Side-chain changes in a minibinder against an archaeal SpoVT-AbrB domain-containing protein

The surface this binder covers runs from a set of strands carrying tyrosines and glutamates, across a short loop, and onto a helix with several nonpolar side chains. It belongs to a SpoVT-AbrB domain-containing protein from Archaea, and the binder is an 85-residue helical minibinder. All structures and outcomes here are computed predictions, untested by experiment.

Target sequence: MEKLKMKKCSECEGEMVEKTKMTPDEISYHYYRCTSCGEEIVDMKQLDQVADKYRVMKKYHATLNKWGLSLGLRIPKQLVEQYKFSEKEEVVIIPEKKGILIVSQSKK

Starting binder: DEPPRELLINKLRVGGEDGDLLVISAIKQSIKYVKMLGILIATQGIPISKRVQKVLRKEAEKDPEAKRIVEEAFRAAKEGRYLNQ

A model of the two together, with the target as the first chain:
């Protein structure tokens, strides 16, 4: 039967339905959710597709350091080059629901 | 035939509920991911949620080498407290 093991919940043998959701980085993927017990699983094809999208999307990690009553962030060199940030340049910092957006005011 | 390490690291970087689902899905479907996640926990202190931890322990029981790797990883992580978050 072509609707194999991934269509049936491994925990309770309930019926699984395909759903779609989006990661915080706006990458959509399909998954299955059991209608009986709520168990969820993403098949290997979707795992590979999400991984490929994240492989081409690069994330940077940095440590915040205390500077008096505030925090300092070192912007990674690659982002400085990509967005052409300059020393002593004024940037705009815009609060977002899950973080902050740092915008160069010039040079593009 | 992609290296399990890079694929797993990319899934861990998603984070949150989505990251957990992606990691859980991988380790449920491949013992190579079980072993690699154990190695990453032990060697790099990668934080994992309690949800992922539970599944990892269960899947590791299926293979003696995976079990050894995962048990060692959790022992090391207890000292570093990497398993929350």
């Amino acid at each position: 039967m072509e609707k194999l093991k991934m269509k049936k919940c491994s925990e309770c043998e309930g019926e699984m339905v395909e759903k779609t959701k989006m990661t915080p980085d706006e990458i959509s993927y399909h998954y299955y959710r059991c209608t009986s017990c709520g168990e969820e699983i993403v098949d290997m094809k979707q795992l590979d597709q999400v991984a490929d999208k994240y492989r081409v999307m690069k994330k940077y990690h940095a440590t915040l350091n205390k500077w008096g009553l505030s925090l300092g962030l070192r912007i990674p060199k690659q982002l400085v080059e990509q967005y052409k940030f300059s020393e002593k340049e004024e940037v705009v910092i815009i609060p977002e629901k899950k973080g902050i957006l740092i915008v160069s005011q010039s040079k593009k | 035939d992609e290296p399990p390490r890079e694929l797993l690291i990319n899934k861990l970087r998603v984070g949150g509920e989505d990251g957990d689902l992606l990691v859980i899905s991988a380790i449920k479907q491949s013992i190579k991911y079980v072993k690699m996640l154990g190695i990453l926990i032990a060697t790099q202190g990668i934080p994992i949620s309690k949800r992922v931890q539970k599944v990892l322990r269960k899947e590791a029981e299926k293979d003696p080498e995976a079990k050894r790797i995962v048990e060692e990883a959790f022992r090391a992580a207890k000292e570093g407290r990497y398993l929350n978050q």

Each mutant is built on and compared with the working design, meaning the best so far, which at first is the starting binder.

The thing to know about valine in place of Gln29 is that it weakens the predicted interaction. The glutamine, on the binder's second helix, rests against target Ile41 and Met44 and hydrogen bonds to the backbone of target Val42. Valine's side chain cannot make that bond, which may be why the mutant has no reliable placement.

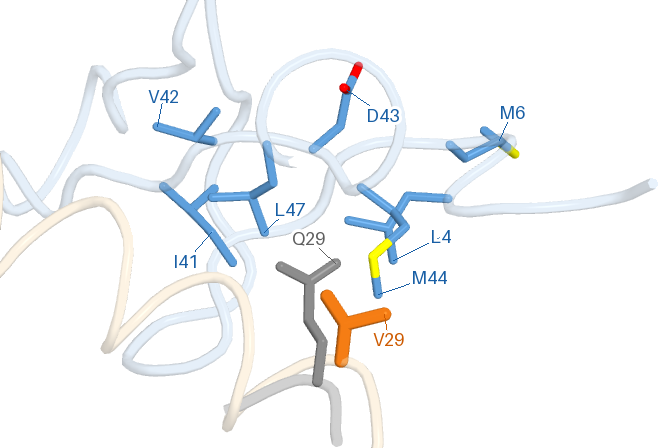
Valine in place of Gln29 near target Ile41, Val42 and Met44, with the old side chain gray, the new one orange and target residues blue. Throughout, dashed lines are the polar contacts of just the one model drawn; a bond that most other predictions lack is treated as absent in the text.

Glycine in place of Glu2 with phenylalanine in place of Gln29 is likely detrimental to binding. Binder Glu2, in a loop, only grazes target Arg55, so the lost glutamine is the stronger suspect, though the pose is uncertain and neither change is tested alone.

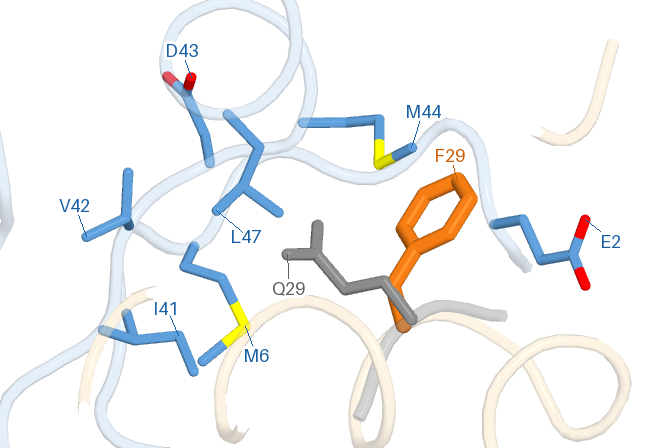
Phenylalanine in place of Gln29, near target Ile41, Val42 and Met44.

With methionine in place of Val14 and phenylalanine again in place of Gln29, predicted affinity falls. Val14, on the binder's first helix, normally sits against target Thr23 and Tyr54. No dependable pose emerges, and methionine's effect cannot be separated from phenylalanine's.

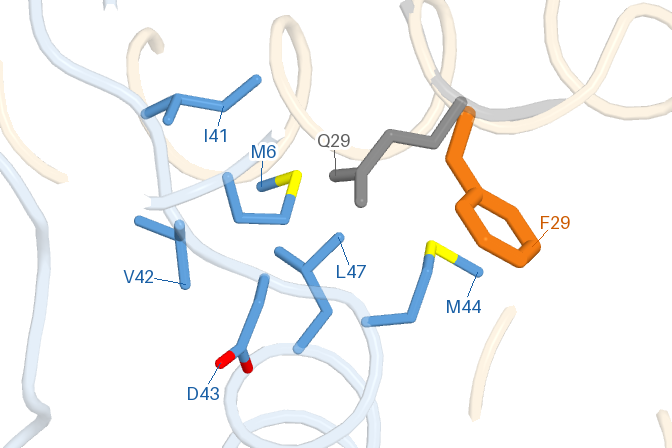
Phenylalanine in place of Gln29, overlaid on the earlier pose beside target Ile41, Val42 and Met44.

What glutamine in place of Asn10 and asparagine in place of Gln29 do together is greatly weaken the modelled interaction. Binder Asn10 leans on target Tyr54 in the working design. Asparagine at 29 keeps the amide but may be too short to reach the target backbone, although the unresolved pose leaves either change open to blame.

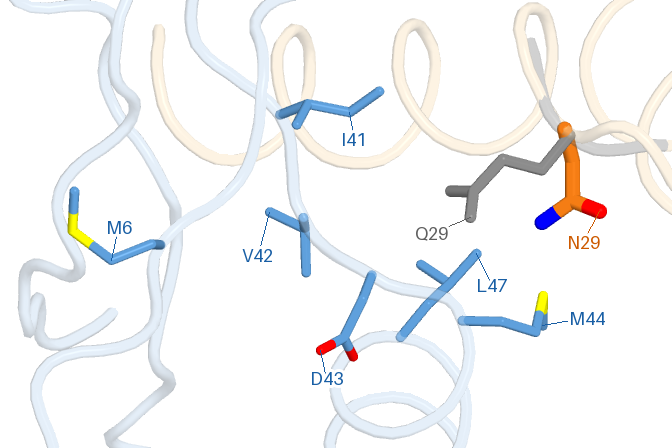
Asparagine in place of Gln29, near target Ile41, Val42 and Met44.

Histidine in place of Gln29 is likely very harmful to binding. Histidine can form hydrogen bonds, yet this mutant finds no convincing position. The backbone at target Val42 seems to call for glutamine's reach and geometry as well as its polarity.

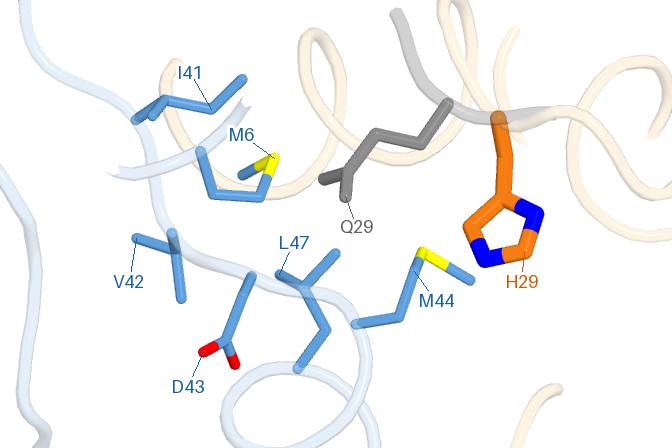
Histidine in place of Gln29, overlaid on the earlier pose beside target Ile41, Val42 and Met44.

With valine in place of Ser25, predicted affinity falls sharply. This second-helix serine also hydrogen bonds to the backbone of target Val42, while nestling against that residue and target Leu47. Valine removes the hydroxyl and adds bulk in what is probably a tight spot, and the docking becomes unreliable.

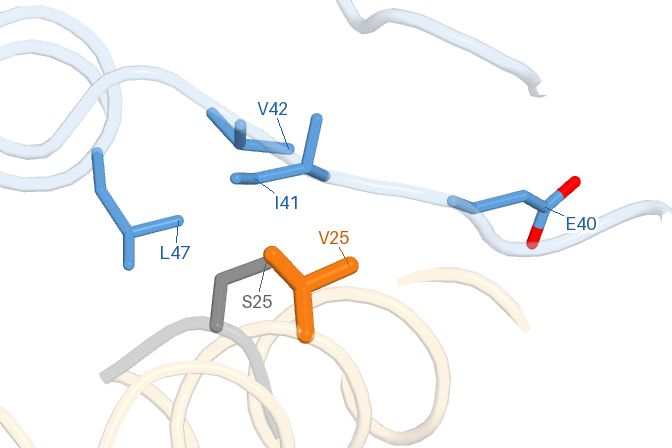
Valine in place of Ser25, near target Val42 and Leu47.

The point about methionine in place of Ser25 with asparagine in place of Lys28 is that the predicted interaction gets much weaker. Binder Lys28 lies along target Ile41 and forms salt bridges with target Glu11 and Glu39. There is no trustworthy pose to inspect, but losing both that charge and the serine hydroxyl is a plausible cause.

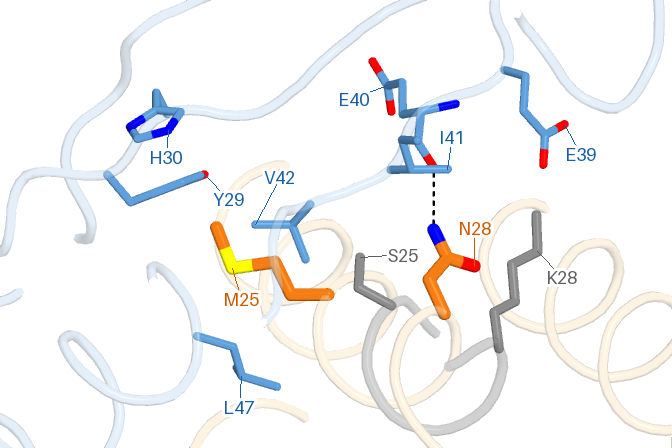
Methionine in place of Ser25 and asparagine in place of Lys28, near target Glu39, Ile41, Val42 and Leu47.

Isoleucine in place of Asp18 with arginine in place of Lys28 is expected to hurt binding. Asp18, on the binder's second helix, pairs with target Lys21 and hydrogen bonds to target Tyr29. Isoleucine can do neither, whereas arginine keeps the charge at 28, but with the placement in doubt either could be responsible.

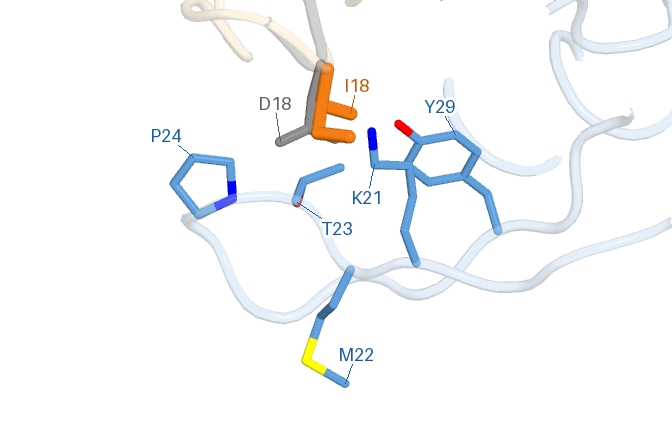
Isoleucine in place of Asp18, overlaid on the earlier pose beside target Lys21 and Tyr29.

Put asparagine in place of Lys28 and tyrosine in place of Gln29, and computed affinity drops steeply. The pair removes the charge facing target Glu11 and Glu39 and the amide facing target Val42, which probably explains why no clear binding mode remains.

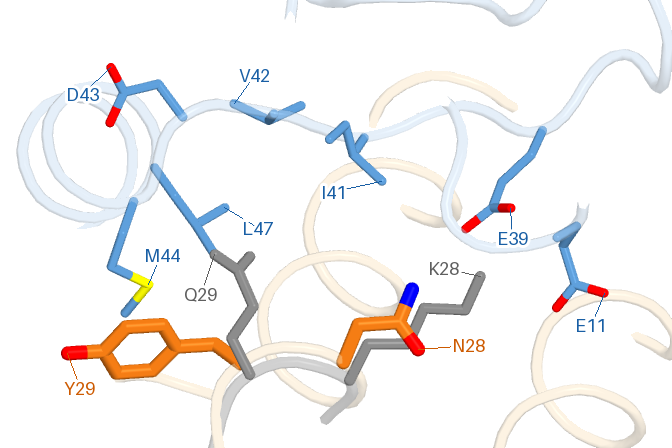
Tyrosine in place of Gln29 and asparagine in place of Lys28, near target Glu11, Glu39, Val42 and Met44.

The thing to know about arginine in place of Leu21 is that it leaves predicted binding about the same. This second-helix leucine contacts target Tyr31, Glu40 and Val42. Arginine keeps those contacts and adds a hydrogen bond to target Tyr29 and a salt bridge to target Glu40, which binder Arg51 now also reaches. However, it sits near the like charge of target Lys21, and binder Lys28 loses its bridge to target Glu11. Gains and losses appear to cancel, and leucine stays.

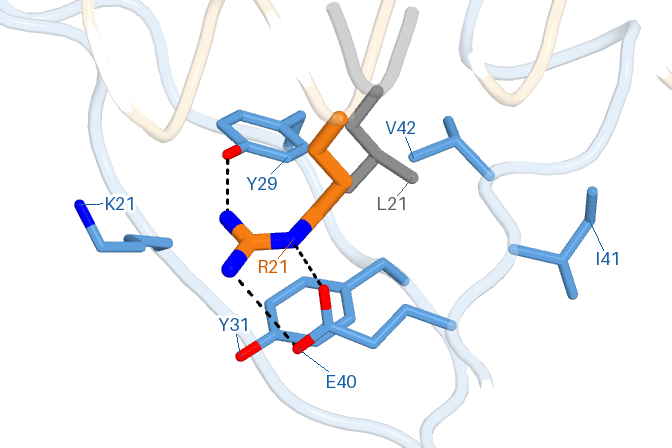
Arginine in place of Leu21, near target Lys21, Tyr29, Tyr31 and Glu40.

Tyrosine in place of Arg51 is likely neutral for binding. Neither side chain at this fourth-helix position holds a steady contact with the target. Binder Leu22 slips off target Tyr29 at no evident cost, and the change is not kept.

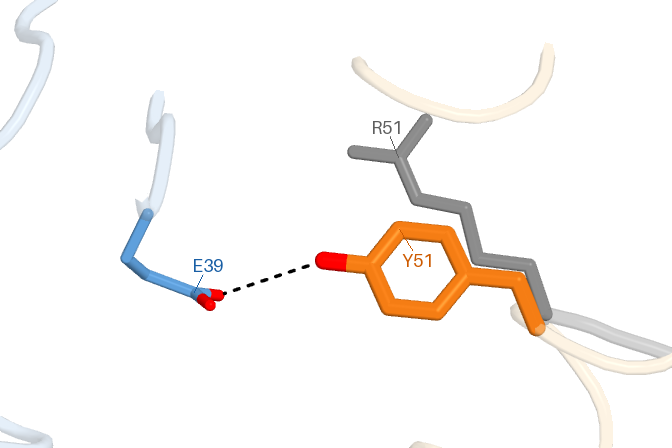
Tyrosine in place of Arg51 near target Glu39, with the old binder overlaid on the new pose.

With glutamate in place of Leu21, predicted affinity falls sharply. The pose is uncertain, but a carboxylate here would be close to target Glu40. Since arginine is tolerated, repulsion is a better explanation than a strict need for leucine.

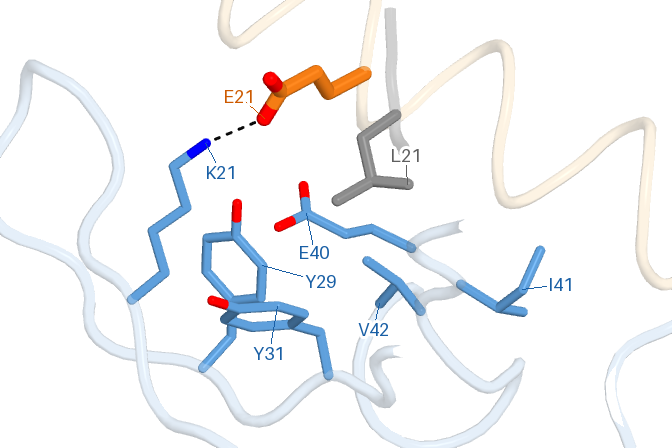
Glutamate in place of Leu21, near target Tyr31, Glu40 and Val42.

What glutamine in place of Asp1 and leucine in place of Ala26 do together is strengthen the predicted interaction. Ala26, on the binder's second helix, hardly reaches target Leu47, while leucine settles against both target Met44 and Leu47. The pose shifts, and binder Asp18 loses its hydrogen bond to target Tyr29. Binder position 1 makes no lasting contact either way, so added nonpolar packing is the likelier cause, though it is not isolated. Both changes enter the working design.

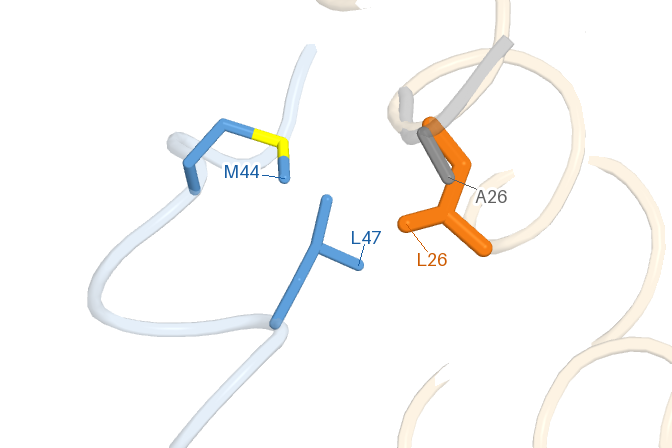
Leucine in place of Ala26, near target Met44 and Leu47.

Leucine in place of Glu2 with proline in place of Gly15 is likely detrimental to binding, relative to this new working design. Of these two loop positions, 2 has no steady contact before or after, while the proline newly meets target Tyr54. As the pose moves, binder Lys11 gains contact with target Leu47 and Ala51 and a salt bridge to target Asp48, but binder Leu22 and Gln29 lose target Tyr29 and Ile41 respectively. Those second-helix losses may outweigh the gains, though the contacts do not settle it.

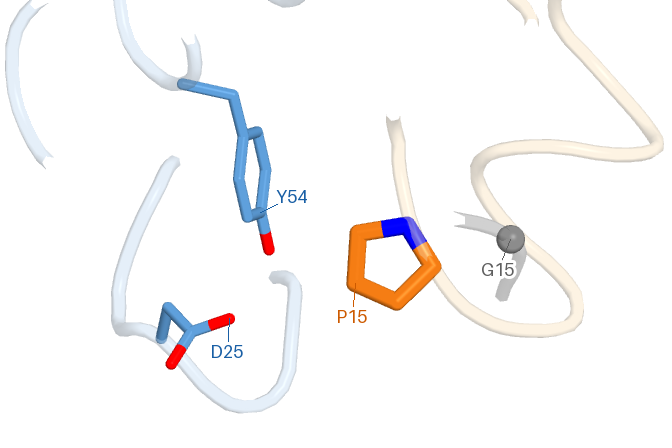
Proline in place of Gly15 near target Asp25 and Tyr54, with the old binder overlaid on the new pose.

Put tryptophan in place of Asp18 and valine in place of Ser25, and modelled affinity drops steeply. The aspartate's salt bridge to target Lys21 is forfeited, its fit against target Pro24 is in doubt, and no credible pose results. Valine at 25 is very damaging alone in the starting binder, so this says little about tryptophan.

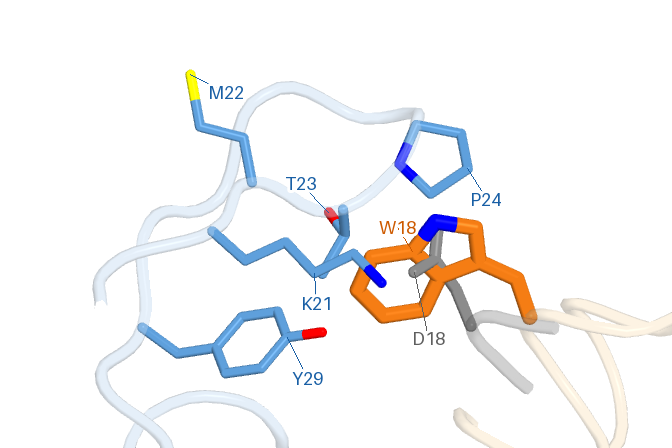
Tryptophan in place of Asp18, overlaid on the earlier pose beside target Lys21, Pro24 and Tyr29.

The point about leucine in place of Lys11 is that it greatly strengthens the predicted interaction. In the working design this first-helix lysine lies against target Tyr54. Leucine instead meets target Leu47, Val50 and Ala51, a nonpolar patch that presumably suits it better than a charged side chain. The pose shifts too, so that binder Glu6 forms a salt bridge with target Arg55 and binder Asn10 touches target Ala51 and Arg55. The change is kept.

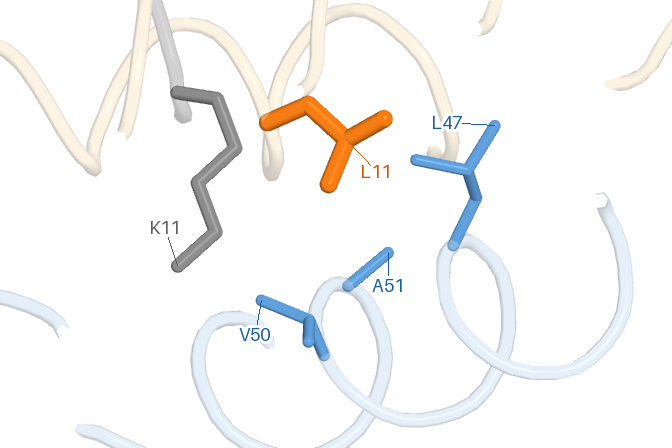
Leucine in place of Lys11 near target Leu47, Val50 and Ala51, with the old binder overlaid on the new pose.

The best design overall carries Gln1, Leu11 and Leu26. Its interface is modelled with confidence, and it is predicted to bind far better than the start.

Final sequence: QEPPRELLINLLRVGGEDGDLLVISLIKQSIKYVKMLGILIATQGIPISKRVQKVLRKEAEKDPEAKRIVEEAFRAAKEGRYLNQ

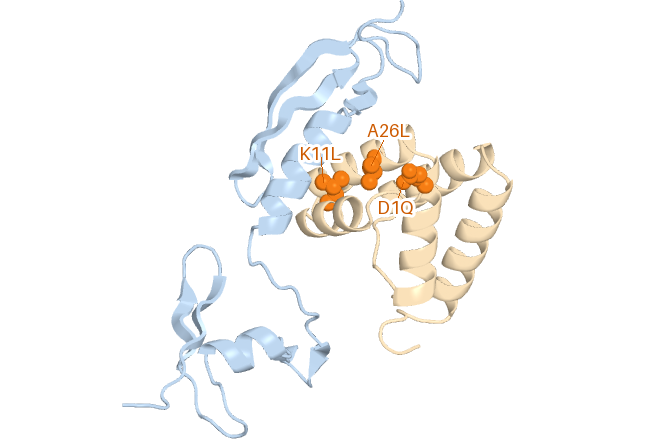
The whole final complex, with the target pale blue, the binder pale orange and the side chains that differ from the start as orange spheres.

Against this target, the predictions favor nonpolar packing on the helix and closely matched polar groups beside it. Leucines at binder positions 11 and 26, along with Leu22, cover target Met44, Leu47, Val50 and Ala51. Binder Ser25 and Gln29 supply a small hydroxyl and a long amide to the backbone of target Val42. Around them, the favored design keeps binder Lys28 and Lys58 facing target glutamates and Asp18 near target Tyr29, though none of these is tested alone. At binder position 21, leucine or arginine serves. The things to avoid, by these predictions, are glutamate at 21, a bulkier nonpolar residue at 25, and any of the tested replacements for Gln29.